# Side-chain replacements in a minibinder for a bacterial Dabb family protein

The target is a bacterial Dabb family protein.

Target sequence: MVKHIVMWKHGDNFTKDEKKEHAKIIKESLEALKDKVPGVISIKVITEPLPSGSGDADLILDSSFESVEALNNYQVHPEHVKAATFVRSVVKDRKCIDYYE

Starting binder: GLSRLSPEEQERRSAARDRLLRRLEGKPISEQIRGYRRFLRRYPSAAYMVEFLNYLWDNGADLETYNEAARAAAEAHQERQERAARQ

Structure prediction before any mutation:
């Protein structure tokens, strides 16, 4: 099983209300991919992570896949690309860690 | 698994990727994008397409450039799935 962990910050120049709406859209669209994309085991988006001194993230994707191939296919899947297009337009500072569990 | 290529083919693709990256280093982003796209036409794999999308993100490609590349990757993936289903 492959874990895919992604962290972002909200983009600049958005109001608090806009950021809240963006988080809702990102959570709903990414979590829906579990039912649309083969090889997804789980997807969860955390929109209000607890504050920590070194983990300064606003949004977290916690996901798991059957294999590295499944993860790669997910990232280029048309449904993922639609969701990711919106995510890219409203976030910054993407960090990503993949590992075997 | 089935995604495994012969050792000779894996080495050939890796060497081609390394030559591409050395050739593109320091070039304008538009030239880097064209070179990457040419490489992906020869070696169309989800792994390399993901690598290219990550490269665009890491190098600050504008939204339109990223979205075009992402749509192209999705189209290539969809065509590959359709071809496999016909066989």
């Amino acid at each position: 099983m492959v874990k895919h962990i992604v962290m972002w910050k909200h983009g600049d120049n958005f109001t608090k209300d806009e950021k809240k709406e963006h988080a809702k859209i990102i959570k709903e669209s990414l979590e829906a991919l579990k039912d649309k994309v083969p090889g997804v085991i789980s997807i969860k988006v955390i929109t209000e992570p607890l504050p920590s001194g070194s983990g300064d993230a606003d949004l977290i994707l916690d996901s798991s896949f059957e294999s590295v191939e499944a993860l790669n296919n997910y990232q280029v899947h048309p449904e993922h690309v639609k969701a990711a297009t919106f995510v890219r337009s409203v976030v910054k500072d993407r960090k990503c860690i993949d590992y075997y569990e | 698994g089935l995604s495994r290529l012969s050792p000779e083919e894996q080495e050939r693709r890796s060497a081609a990727r390394d030559r591409l990256l050395r050739r593109l280093e320091g070039k304008p982003i538009s030239e880097q994008i064209r070179g990457y796209r040419r490489f992906l036409r020869r070696y169309p794999s989800a792994a390399y397409m993901v690598e290219f999308l990550n490269y665009l993100w890491d190098n600050g490609a504008d939204l339109e450039t990223y979205n075009e590349a992402a749509r192209a990757a999705a189209e290539a993936h969809q065509e590959r799935q359709e071809r496999a289903a016909r066989q």

All structures and binding changes here come from a computer model's predictions, not from measurements.

## Ala46→Leu/Gln78→Tyr

The binder's Ala46 rests against target Asn72, and its Gln78 grazes target Pro78. What happens when they become leucine and tyrosine?

The mutant underperforms the starting design in silico. Leu46 adds contacts with target Asn73 and Val76, while Tyr78 hydrogen-bonds to the Asn73 backbone and meets target Val76, His77 and Pro78. However, binder His77 and Ala74 lose contacts, so the added bulk may displace its neighbors.

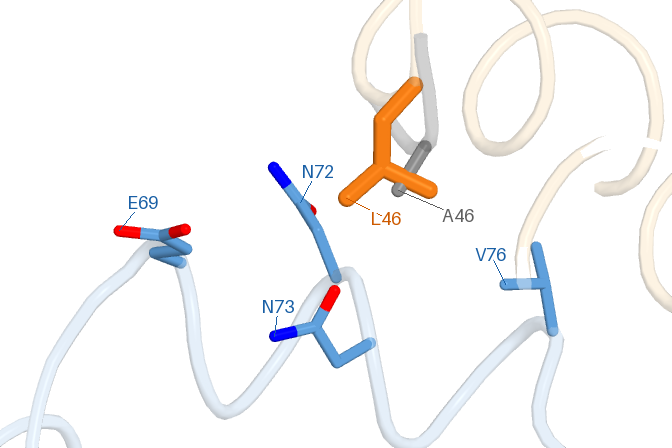
Ala46→Leu near target Asn72, Asn73 and Val76, with the old side chain gray, the new one orange and target residues blue. Only one of the repeated predictions is pictured each time, with dashes for its possible hydrogen bonds; the description keeps to bonds found in a majority of the models.

## Glu75→Arg/His77→Asn

Binder Glu75 has no stable target contact, whereas binder His77 lies against target Asn73, Val76 and His77. How do arginine and asparagine fare in their places?

The pair is predicted to be helpful, and this mutant becomes the baseline. Asn77 hydrogen-bonds to target Asn73 and still touches Val76, though binder Ala73 and Ala74 lose some packing. Arg75 finds no partner, making the new bond the likelier cause, but neither replacement is tested alone.

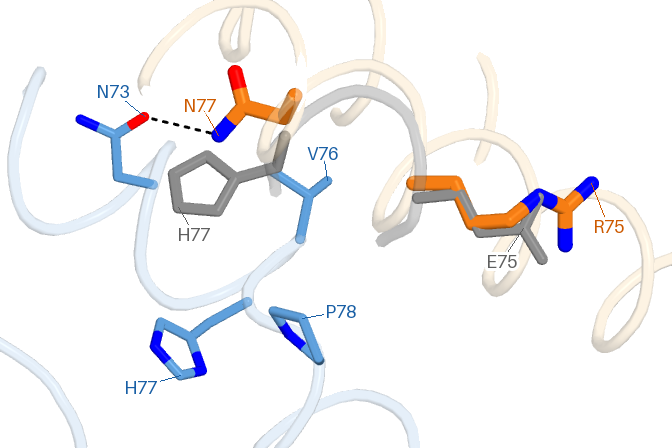
His77→Asn and Glu75→Arg, with target Asn73, Val76, His77 and Pro78.

## Ala70→Leu

Binder Ala70 sits against target Val81. What does a larger hydrophobic side chain, leucine, do here?

It underperforms badly in silico. Leu70 still meets Val81, but binder Asn77 loses its bond to target Asn73. Alanine probably lets the helices approach more closely.

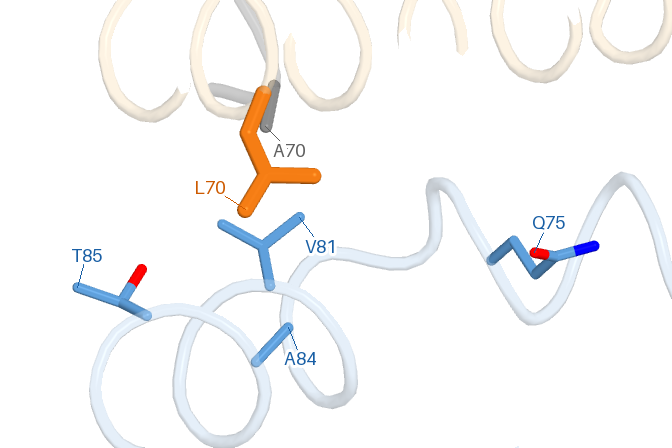
Ala70→Leu beside target Val81, Ala84 and Thr85.

## Ala73→Tyr

Binder Ala73 only brushes target Val76. How does tyrosine compare?

The replacement is predicted to be very harmful, and the model cannot place the binder reliably. There may be too little room for a ring.

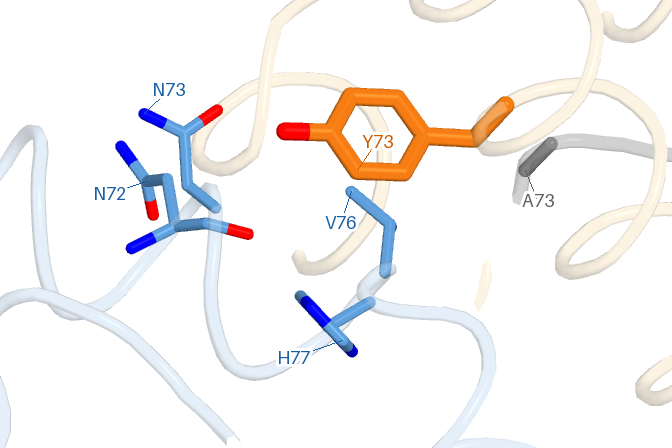
Ala73→Tyr laid onto the baseline pose, near target Asn72, Asn73 and Val76.

## Gln10→Glu

Gln10, in the binder's first helix, makes no lasting target contact. Does glutamate's negative charge matter there?

The prediction hardly moves, and the baseline stays. Glu10 is likewise away from the interface.

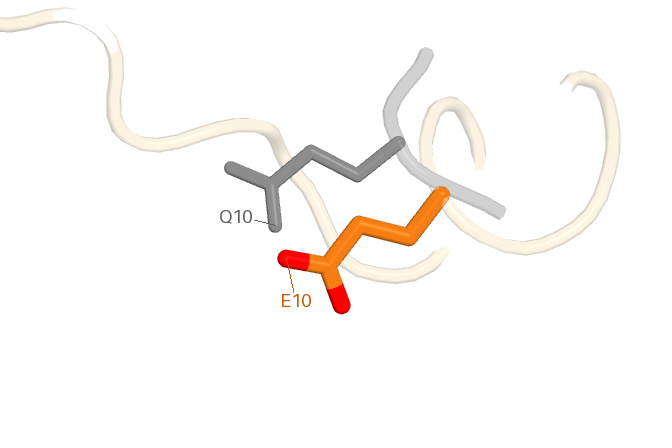
Gln10→Glu, with no target residue close enough to draw.

## Tyr66→Arg/Ala70→Lys

Binder Tyr66 lies against target Arg88 and hydrogen-bonds to it, while binder Ala70 touches target Val81. What if both become positively charged?

In silico, the mutant underperforms by a wide margin, with no trustworthy binding arrangement. Arg66 may repel Arg88, and Lys70 would bring bulk and charge to a hydrophobic contact. Either could be responsible.

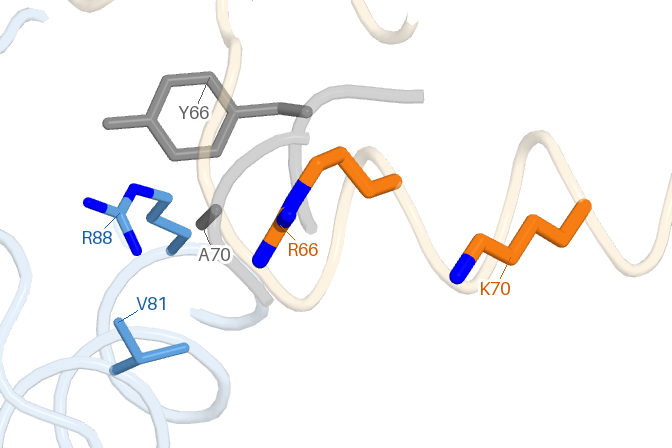
Tyr66→Arg/Ala70→Lys laid onto the baseline pose, with target Val81 and Arg88.

## Gln32→Arg/Val50→Ala/Leu63→Ile

On the binder, Gln32 has no regular partner, Val50 meets target Asn72 and Gln75, and Leu63 meets target Arg88 and Ser89. What comes of replacing all three?

The combination is predicted to be harmful. Ala50 retains only Gln75, and Ile63 only Ser89. Binder Asn54 and the Ala61 backbone gain hydrogen bonds to target Arg94 and Arg88, respectively, but binder Tyr66 and Asn77 lose theirs. The new bonds apparently do not make up for these losses.

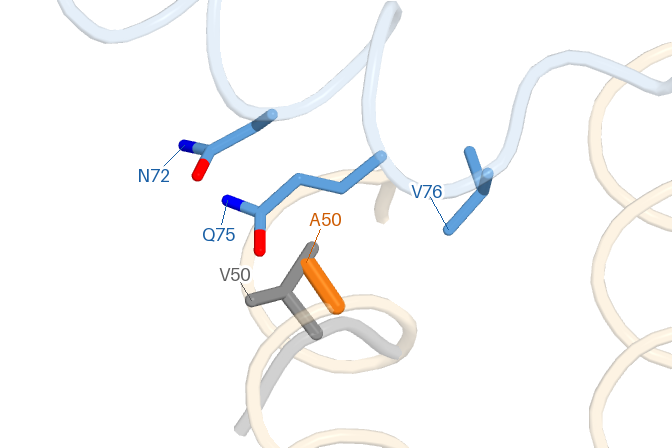
Val50→Ala beside target Asn72, Gln75 and Val76.

## Ala70→Lys/Ala74→Arg

Binder Ala70 and Ala74 touch target Val81 and Pro78, respectively. How do lysine and arginine do instead?

They underperform severely in silico, leaving the binder's placement uncertain. Long, charged side chains probably suit this close, nonpolar patch poorly.

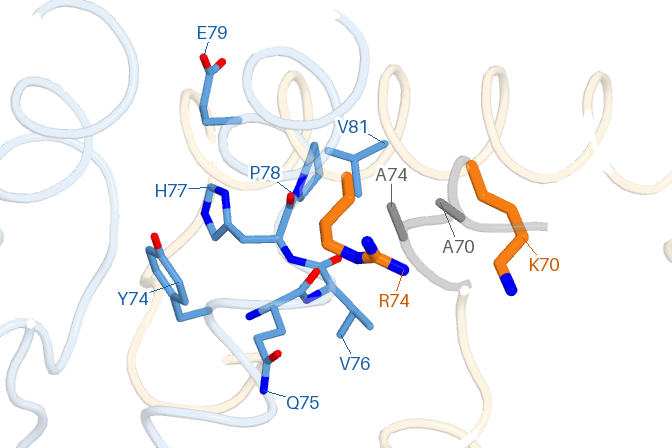
Ala70→Lys/Ala74→Arg laid onto the baseline pose, near target Pro78, Glu79 and Val81.

## Leu53→Pro/Leu63→Asp

Binder Leu53 skims target Val76, and binder Leu63 leans on target Arg88 and Ser89. What follows when proline and aspartate take over?

The predicted harm is large, and no dependable pose emerges. Proline may disrupt the binder's third helix, while aspartate gives up leucine's hydrophobic surface. Their effects cannot be separated here.

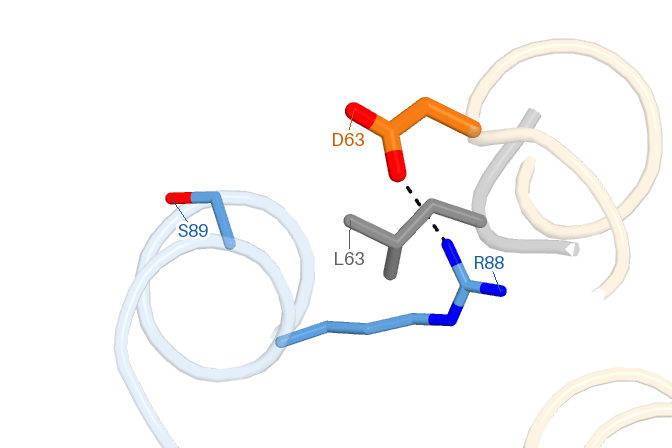
Leu63→Asp with target Arg88 and Ser89.

## Gly1→Lys

The binder's Gly1 makes glancing contact with target Glu69. Does lysine change anything?

It is predicted to be harmless but no help, and is not kept. Despite carrying the opposite charge to Glu69, Lys1 forms no stable contact, perhaps because the chain end is mobile.

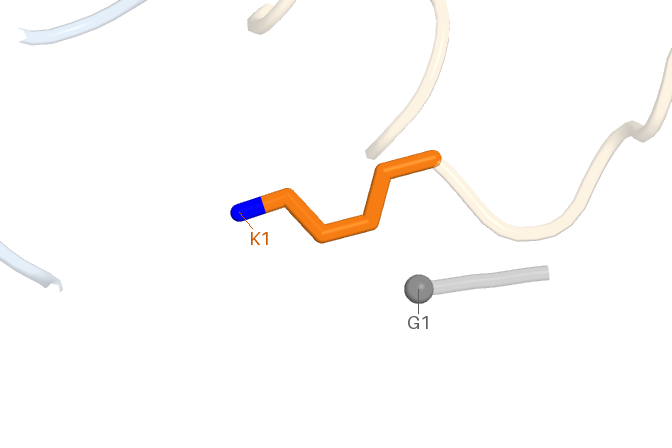
Gly1→Lys, with the old binder laid onto the new pose and no target residue in range.

## Leu63→Tyr/Tyr66→Ile

Binder Leu63 touches target Arg88 and Ser89, and binder Tyr66 both touches and hydrogen-bonds to Arg88. What if they become tyrosine and isoleucine?

The mutant roughly ties in silico, so the baseline stands. Both positions keep their packing partners, and binder Asn67 now supplies a hydrogen bond to Arg88, plausibly offsetting the one lost with Tyr66.

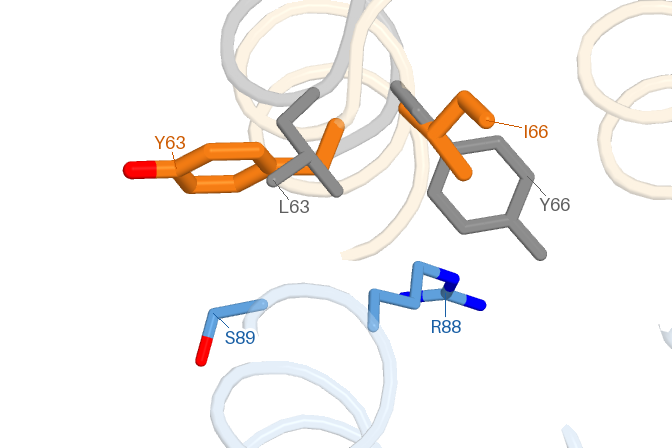
Leu63→Tyr/Tyr66→Ile beside target Arg88 and Ser89.

## Gln81→Tyr

Binder Gln81 only just reaches target Asn73. How does tyrosine fare at this edge?

It strongly underperforms in silico. Tyr81 merely grazes target His77, and although binder Ala73 and Ala74 regain packing, binder Asn77 loses its bond to Asn73. That loss may contribute to the drop.

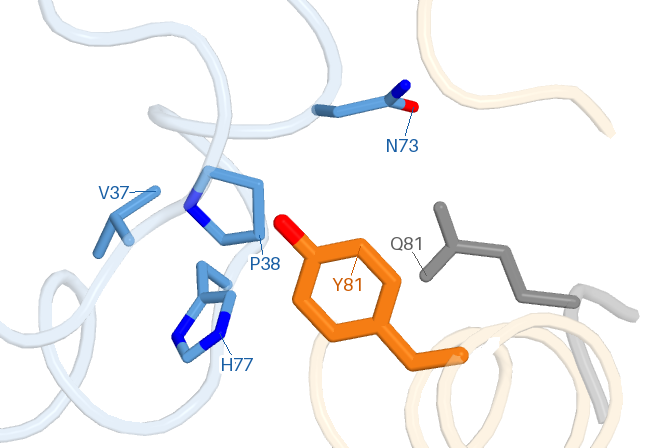
Gln81→Tyr near target Val37, Pro38, Asn73 and His77.

## Ala69→Met

Ala69, in the binder's fourth helix, has no consistent target contact. What does methionine do there?

This mutant outperforms the baseline in silico and replaces it. Met69 does not engage the target either, so the contacts leave the gain unexplained.

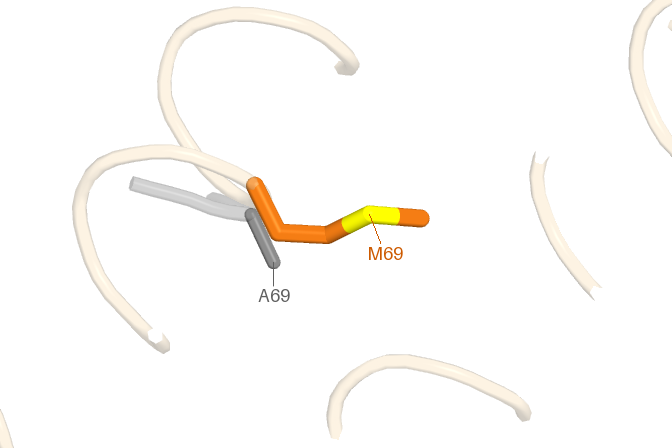
Ala69→Met, with no target residue near enough to show.

## Leu53→Arg

Binder Leu53 has only faint contact with target Val76. What happens with arginine?

Arginine is predicted to be very harmful. It hydrogen-bonds to target Asn72 and Gln75 and lies against the latter, but the binder adopts a different pose. Those bonds may come at the expense of the original fit.

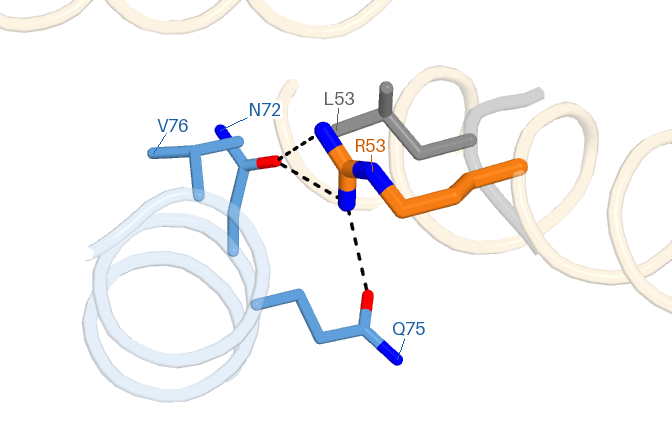
Leu53→Arg near target Asn72, Gln75 and Val76, with the old binder laid onto the new pose.

## Gln10→Glu/Tyr48→Phe/Arg71→Gln

Binder Gln10 and Tyr48 lack stable target contacts, and binder Arg71 brushes target Val81. How do these replacements fare together?

The mutant underperforms in silico, although its contacts are essentially unchanged and offer no explanation. Gln10→Glu is neutral alone, which casts suspicion on the other two or on the combination.

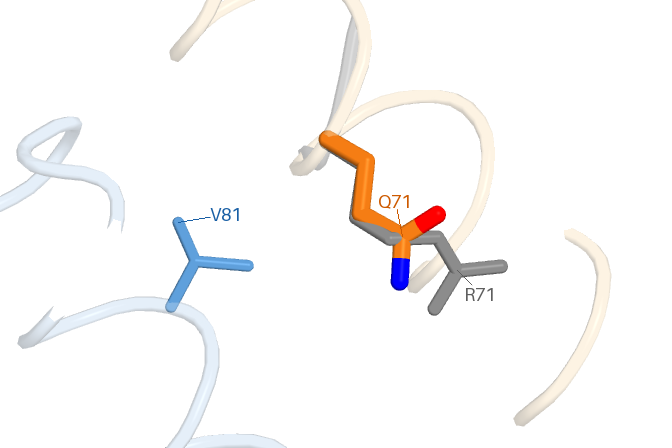
Arg71→Gln beside target Val81.

## Arg17→Lys/Tyr55→Lys/Arg71→Gln

Binder Arg17 and Tyr55 have no lasting hold on the target. What if both become lysine while binder Arg71, at the fringe of target Val81, becomes glutamine?

Together they are predicted to be helpful, and all three are kept. Neither lysine engages the target, Gln71 still only skims Val81, and binder Leu63 loses contact with target Arg88. None of this explains the gain, and no single replacement can take the credit.

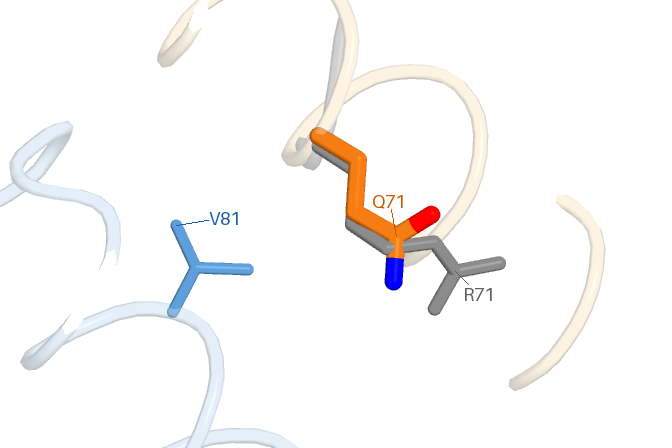
Arg71→Gln with target Val81.

## The final design and what the target wants

The best design carries Arg17→Lys/Tyr55→Lys/Ala69→Met/Arg71→Gln/Glu75→Arg/His77→Asn. It far outperforms the start in silico, and its interface is predicted with confidence.

Final sequence: GLSRLSPEEQERRSAAKDRLLRRLEGKPISEQIRGYRRFLRRYPSAAYMVEFLNKLWDNGADLETYNEMAQAAARANQERQERAARQ

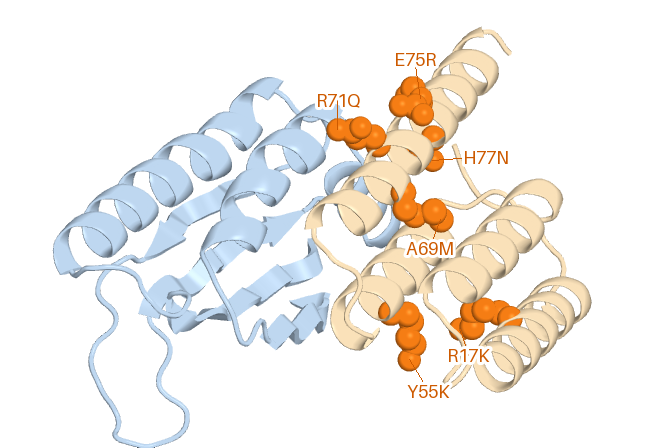
The final complex, with the target pale blue, the binder pale orange and side chains that differ from the start as orange spheres.

The binder's third and fourth helices carry the modelled interface. On the third, Ala46, Met49 and Val50 cover target Asn72, Asn73, Gln75 and Val76, while Trp57 meets target Arg88. On the fourth, Leu63 touches target Ser89, and Tyr66, Asn67 and Asn77 hydrogen-bond to target Arg88, Thr85 and Asn73, respectively.

The predictions favor large, uncharged side chains at binder positions 63 and 66, where the exact identity has some latitude. They favor alanine at 70 and 73, and probably 74, facing the target's nonpolar Val76, Pro78 and Val81. At binder position 77 they appear to favor a compact hydrogen-bonding side chain, since every mutant seen to lose Asn77's bond underperforms.

They disfavor bulk or charge at those alanines, a ring at binder position 81 and arginine at 53. Charges at 63 or 66 and proline at 53 are also suspect, though each is tested only alongside another replacement. Extra contacts alone do not ensure better predicted binding, especially when existing ones are lost in exchange.